Interviewer: Our target is a DUF5615 domain-containing protein from Cyanophyceae, possibly just one domain of it. Which surface does the nanobody cover?

Target: MKFLIDEDLSPQAALYLQKELLVDAVSVRDRGLLGADDRQVFKYAFDEDRIIVTANIADFEDFINAYEVHGGIVFIQEGDLLRHEQISVITEAVKTIQTEIKAGRDMLNRVLYISFNGTKWFKNSP

Starting nanobody: QVQLQESGGGLVQAGGSLRLSCAASGNTFRTKAMGWYRQAPGKEREFVAAITTSGRTLYADSVKGRFTISRDNAKNTVYLQMNSLKPEDTAVYYCASGLGEYWGQGTQVTVSS

Co-folded model of the target and the binder:
């Protein structure tokens, strides 16, 4: 499974996932998508088979409704987390998704809502 | 830059089967998700099925269990196997790349009762 860290989050989160969790994660900034609008990010992630990680819930929920298909999204509920808090919540999200996939539950068309305080839930999951 | 050509449509009795093909030209097939959409007369185009570059599949609820999408990267072709066809499946079927960046011209599927 692969992740795309949106530009509203630190690219250090992608680096941490790569080095500490050995997960295929990239940031929007490191893939030359800096300045791309969120629609371009949404489409890029789907074509690359990457789960989006973002705190920009409003814009991406609009795209979920408009396109009907996506490769999985993690919504971080807080928009003002410090870098280390972002890494902590993103790590918990990745581990949660790893458990889902091991149990045979794909992230395709699923959304994980997660907060730094530990609350999390899936939307549109079977 | 990408051309998509559907084939395999036609007239079929309810309960029957058809296999649609979509041949892609150009150099983007292997880097793009592919999909099928359909449009019945007087209705909006609707999603039918998608397949990612890694082969993961997604279906509209109305076709799940009856339709199967697949891709052959060696032939740059995506398929839609349609089984247990119903009259409400009657539509023009369109192949699309990505999330609808490129479209084919469509192929007619007519399911008679």
């Amino acid at each position: 499974m692969k992740f795309l860290i949106d530009e509203d989050l630190s690219p250090q989160a992608a680096l941490y996932l790569q080095k500490e969790l050995l997960v295929d994660a990239v940031s929007v900034r490191d893939r030359g998508l800096l300045g791309a609008d969120d629609r371009q990010v949404f489409k890029y992630a789907f074509d690359e088979d990457r789960i989006i990680v973002t705190a920009n819930i409003a814009d991406f929920e609009d795209f979920i409704n408009a396109y009907e298909v996506h490769g999985g999204i993690v919504f971080i509920q807080e928009g003002d987390l410090l870098r280390h808090e972002q890494i902590s919540v993103i790590t918990e999200a990745v581990k949660t998704i790893q458990t889902e996939i091991k149990a045979g539950r794909d992230m395709l068309n699923r959304v994980l809502y997660i907060s730094f305080n530990g609350t999390k839930w899936f939307k549109n999951s079977p | 830059q990408v051309q998509l050509q559907e084939s395999g449509g036609g007239l079929v009795q309810a309960g029957g089967s058809l296999r649609l093909s979509c041949a892609a030209s150009g150099n983007t097939f292997r880097t793009k998700a592919m999909g099928w959409y359909r449009q019945a007369p007087g209705k909006e185009r609707e999603f039918v099925a998608a397949i990612t570059t890694s082969g993961r599949t997604l279906y509209a609820d109305s076709v799940k269990g009856r339709f199967t999408i697949s891709r052959d990267n060696a032939k740059n072709t995506v398929y839609l196997q349609m089984n247990s066809l119903k009259p409400e499946d009657t539509a023009v079927y369109y192949c699309a790349s990505g999330l609808g960046e490129y479209w084919g011209q469509g192929t007619q599927v007519t399911v008679s009762s």

Designer: It covers a helical stretch carrying the target's F42, K43, F46 and D47, along with helical Y67 and loop residues including D49, V69 and L108. The patch mixes hydrophobic and charged side chains. Numbering runs sequentially along each chain, without an antibody scheme. All structures and binding effects here are computed, with nothing measured.

Interviewer: Each round alters the parent sequence, the best design so far. What does K32Y+T57M+G98R do in the first?

Designer: It scores below the parent sequence, and no reliable complex emerges. The binder's K32, in CDR1, has a salt bridge to the target's D47 that tyrosine cannot reproduce. That may matter, but the substitutions at T57 and G98, both marginal contacts, could also contribute.

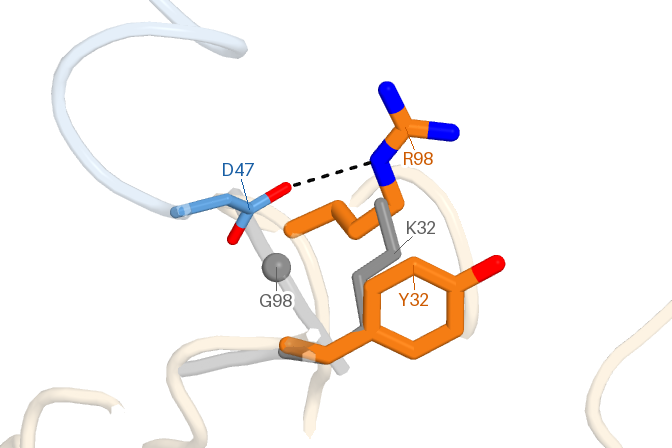
G98R and K32Y near the target's D47, with old side chains in gray, new ones in orange and target residues in blue. These views use one predicted model apiece and draw its polar contacts as dashes; the description keeps to bonds found in a majority of the models.

Interviewer: What about L58D+L99V?

Designer: Predicted binding is far weaker, with no dependable pose. The binder's L58, in CDR2, rests against the target's V69, L108 and N109, while its L99, in CDR3, nestles among F42, K43, F46 and Y67. Putting a charge on one largely hydrophobic patch and shortening the side chain on the other could both be costly.

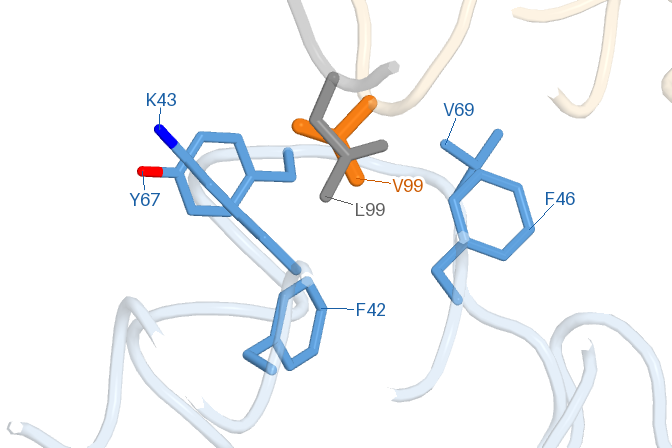
L99V with the target's F42, K43, F46, Y67 and V69.

Interviewer: And S54N alone?

Designer: It scores about level, so the parent sequence stays. Asparagine preserves this CDR2 position's hydrogen bond to the target's D49 and adds some packing there, without evident benefit.

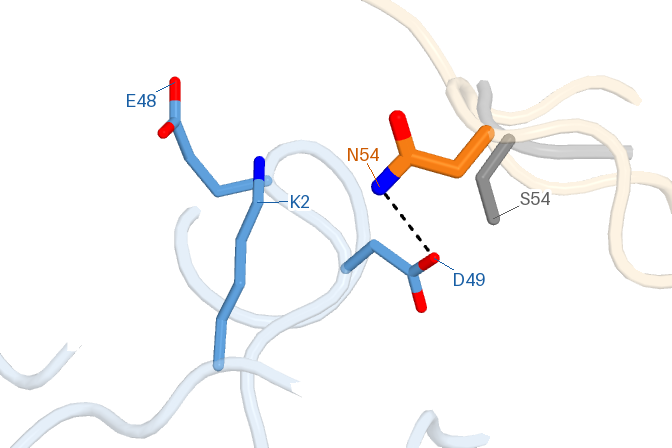
S54N beside the target's K2, E48 and D49.

Interviewer: How does R56W+L99R fare?

Designer: Far below the parent sequence. The binder's R56, in CDR2, forms salt bridges with the target's D49 and D106, which tryptophan cannot do, and arginine at 99 brings charge to an aromatic patch. Either could hurt, but the model finds no trustworthy arrangement to inspect.

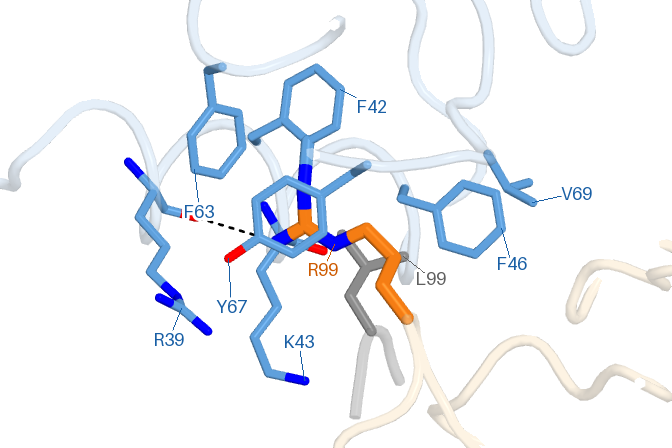
L99R with the target's R39, F42, K43, F46, F63, Y67 and V69.

Interviewer: Next is T53A+R56E+L58G.

Designer: Predicted binding is much weaker, and the placement is uncertain. Alanine lacks the hydroxyl of the binder's T53, which hydrogen-bonds to the backbone of the target's D47. Glutamate would face the target's acidic D49 and D106, and glycine strips away the side chain covering V69 and L108. Their effects cannot be separated.

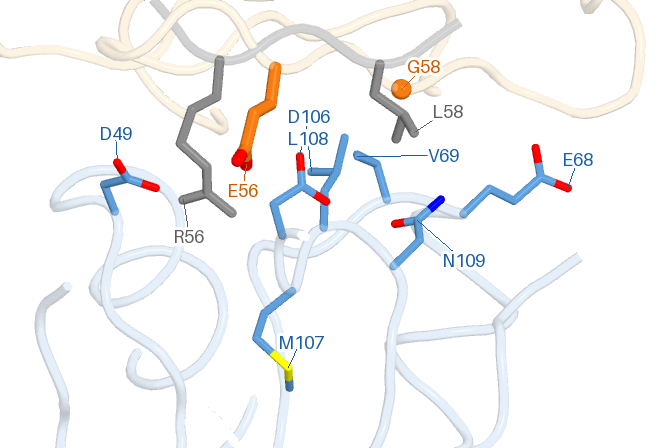
R56E and L58G near the target's D49, E68, V69, D106, L108 and N109.

Interviewer: What happens with T52Y+R56V+L99M?

Designer: This scores far below the parent sequence, without a credible complex. The binder's T52, in CDR2, lies against the target's F46 and D49, and tyrosine is much larger. Valine forfeits the charge at 56, while methionine reshapes the contact at 99. Any of them might be responsible.

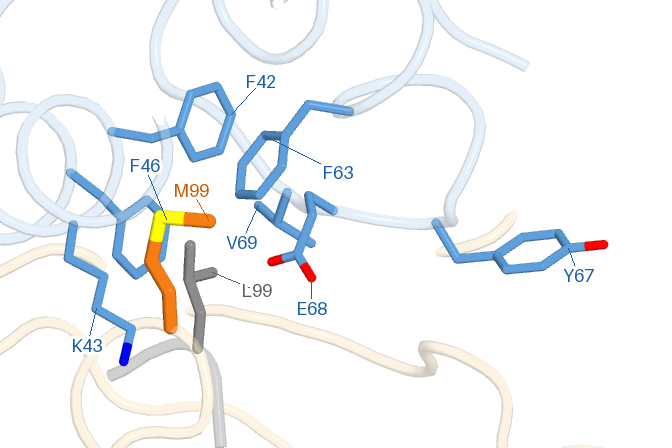
L99M with the target's F42, K43, F46, F63, Y67, E68 and V69.

Interviewer: And R56K+L58I+G98S?

Designer: Predicted binding is stronger, and this becomes the parent sequence. Lysine keeps the salt bridge to the target's D49 and contact with L108, though it loses D106. Isoleucine still covers the target's V69 and L108, trading N109 for F46. Serine, in CDR3, hydrogen-bonds to the target's D47, which glycine only grazes. The binder's framework F47 also gains a backbone hydrogen bond with the target's E68. Retaining charge and hydrophobicity while adding polar bonds plausibly helps, but no single substitution can take the credit.

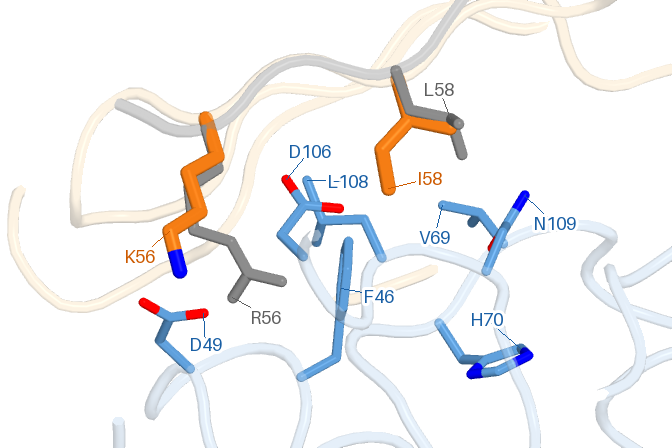
L58I and R56K with the target's F46, D49, V69, H70, D106, L108 and N109.

Interviewer: What does T31S+T52F do on that background?

Designer: It scores above the parent sequence and replaces it. In this background, the binder's T52 contacts just the target's F46, whereas phenylalanine also reaches D49, G71 and L108. Binder position 31, in CDR1, only brushes the target's D47 before and after. The larger hydrophobic side chain at 52 is the likelier cause, though it is not isolated.

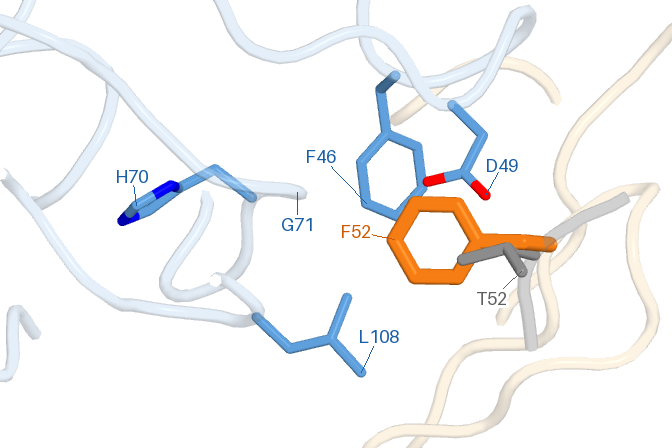
T52F with the target's F46, D49, H70, G71 and L108.

Interviewer: Then T53H+L99W?

Designer: Predicted binding is far weaker, and no convincing pose remains. The binder's T53 now has only a slight contact with the target's D47, while L99 still sits among F42, K43, F46 and Y67. Tryptophan may be too bulky there, although histidine could also interfere.

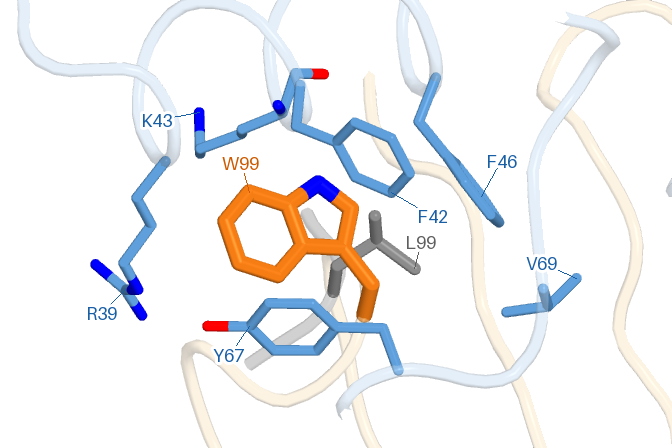
L99W with the target's R39, F42, K43, F46, Y67 and V69.

Interviewer: How about S31Q+F52V?

Designer: That pair scores below the parent sequence. Valine keeps the target's F46 and D49 but loses G71 and L108, while glutamine stays peripheral, like serine. The binder's T53 regains its hydrogen bond to the target's D47 backbone, and its K56 gains packing with D49. Valine may be too small despite those gains, but glutamine's part is unknown.

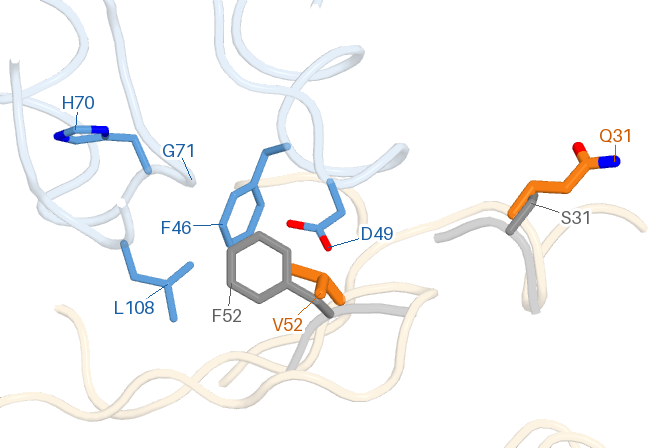
F52V and S31Q, with the target's F46, D49, H70, G71 and L108.

Interviewer: What comes of K56I+S98A+G100R?

Designer: Much weaker predicted binding, with the pose unresolved. Isoleucine cannot keep the salt bridge to the target's D49, nor alanine the side-chain hydrogen bond to D47. Arginine also replaces a CDR3 glycine near the target's positive K43. Each is a plausible liability.

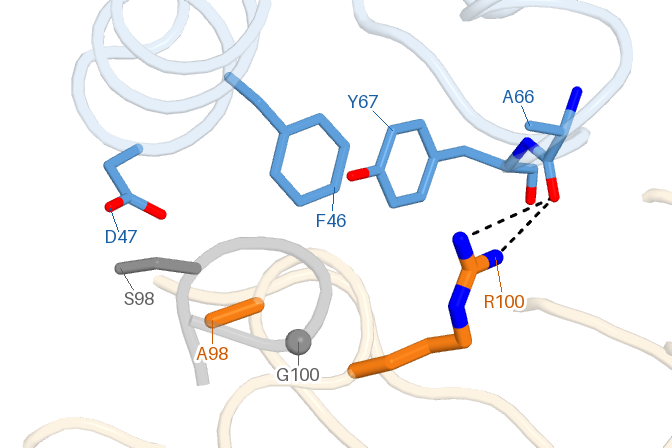
G100R and S98A near the target's F46, D47, A66 and Y67.

Interviewer: And the single substitution A50V?

Designer: It scores below the parent sequence. Both alanine and valine at this CDR2 position touch the target's F46, but the binder's framework Y37 loses its hydrogen bond to the backbone of the target's Y67. The extra bulk may disturb how the two surfaces seat together.

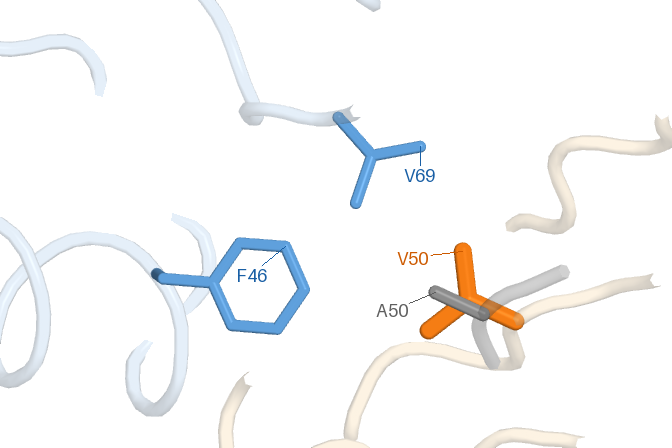
A50V beside the target's F46 and V69.

Interviewer: What about S98E?

Designer: It scores about the same, and the parent sequence is retained. The pose differs, however. Serine hydrogen-bonds to the target's D47, whereas glutamate skims the target's M1, L21, L22, V23 and Q98. Repulsion from D47 might prompt the move, so the tie is no evidence that glutamate suits the original site.

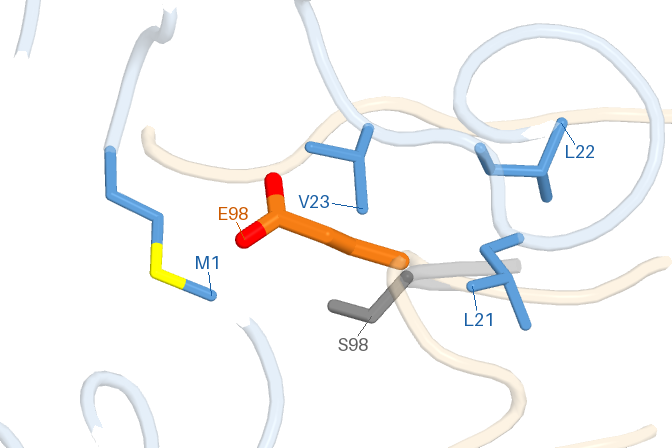
S98E, with the old binder laid onto the new pose, near the target's M1, L21, L22 and V23.

Interviewer: How does F52L compare?

Designer: It scores above the parent sequence and is carried forward. Leucine holds the target's F46 and D49 while giving up G71 and L108. The binder's T53 hydrogen-bonds to the target's D47 backbone, its K56 leans on D49, and its I58, whose contacts shift between models, now meets F46 and leaves N109. Leucine may let its neighbors settle better than phenylalanine does. Yet valine shows much the same contacts in a losing pair, so contacts alone don't explain the difference.

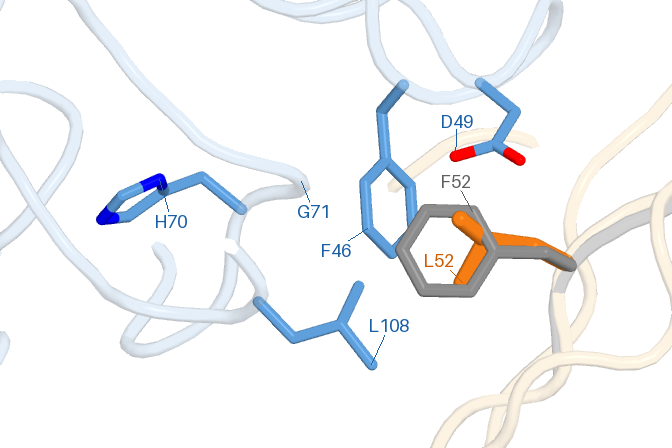
F52L with the target's F46, D49, H70, G71 and L108.

Interviewer: And S31K+G100S?

Designer: Predicted binding is essentially unchanged, and neither substitution is kept. Lysine, like serine, only skirts the target's D47, and binder position 100 loses its faint contact with K43. The binder's E101 is no longer close to the target's like-charged D47, but that brings no net gain.

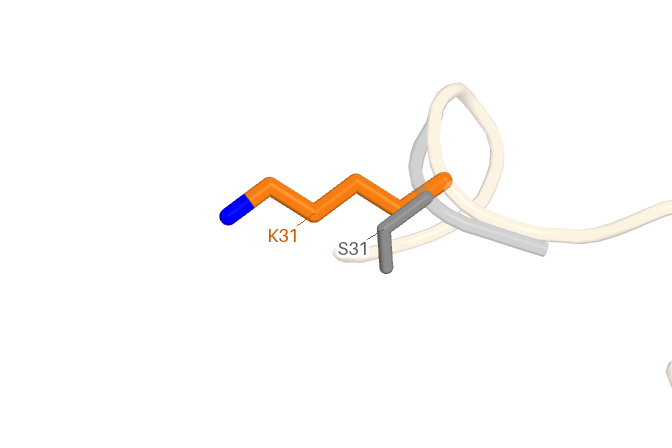
S31K, with no target residue close enough to be drawn.

Interviewer: What does A50M do?

Designer: It falls far below the parent sequence. Methionine still touches the target's F46, but the binder's Y37 loses its bond to the target's Y67 backbone, and its I58 loses F46. Together with valine's result, this suggests there is little room beyond alanine.

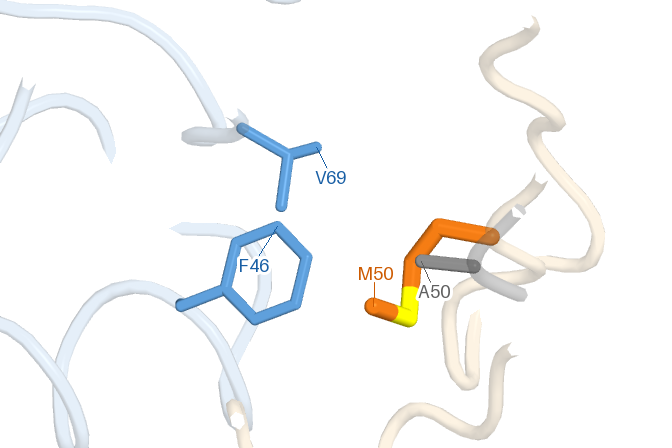
A50M beside the target's F46 and V69.

Interviewer: And S54T+G55D?

Designer: Predicted binding is stronger, making this the parent sequence. Threonine keeps the hydrogen bond to the target's D49 and adds packing against it. Neither glycine nor aspartate at CDR2 position 55 contacts the target consistently. Since asparagine at 54 adds similar packing without benefit, the contacts leave the gain unexplained. An effect on the loop's shape is possible.

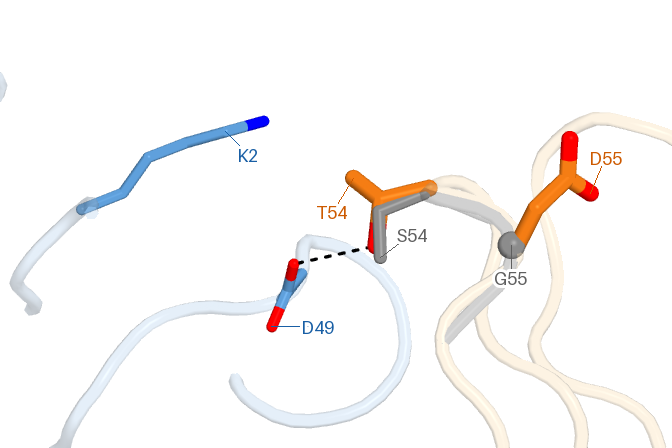
S54T and G55D near the target's K2 and D49.

Interviewer: Which design is best overall?

Designer: That one, carrying T31S+T52L+S54T+G55D+R56K+L58I+G98S. It scores far above the start, with a confidently predicted interface, though whether it really binds is unknown.

Final nanobody: QVQLQESGGGLVQAGGSLRLSCAASGNTFRSKAMGWYRQAPGKEREFVAAILTTDKTIYADSVKGRFTISRDNAKNTVYLQMNSLKPEDTAVYYCASSLGEYWGQGTQVTVSS

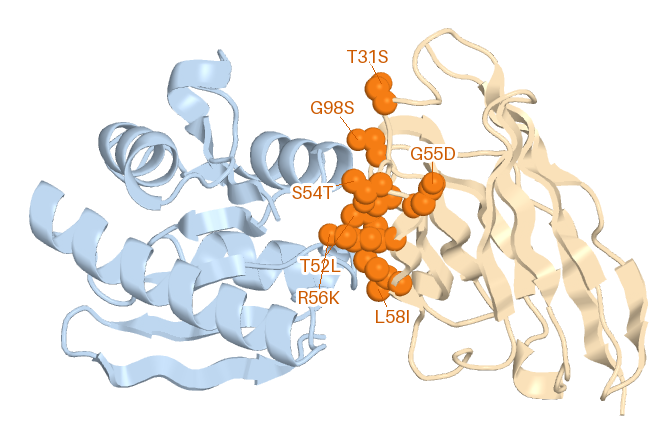
The whole final complex, with the target in pale blue, the binder in pale orange and side chains that differ from the start as orange spheres.

Interviewer: So what does this target want from a binder?

Designer: The predictions favor close-fitting hydrophobic cover around the target's F46, supplied by the binder's A33, A50, L52, I58 and L99. Alanine suits 50, and leucine outscores phenylalanine at 52. I58 extends the cover to the target's V69 and L108, and L99 to F42 and Y67.

Around that, they favor positive charges and hydrogen-bond donors facing the target's acids. The target's D47 takes a salt bridge from the binder's K32 and hydrogen bonds from A33, T53 and S98. Its D49 takes a salt bridge from K56 and a hydrogen bond from T54. In the final model, the binder's E101 also pairs with the target's K43, and framework Y37 and F47 hydrogen-bond with the target's Y67 and E68 through backbone atoms.

The clearest thing to avoid is extra bulk at binder position 50. Replacing L99, removing the positive charge at 32 or 56, and putting aspartate or glycine at 58 also look unfavorable in the predictions, although those substitutions appear only in combinations.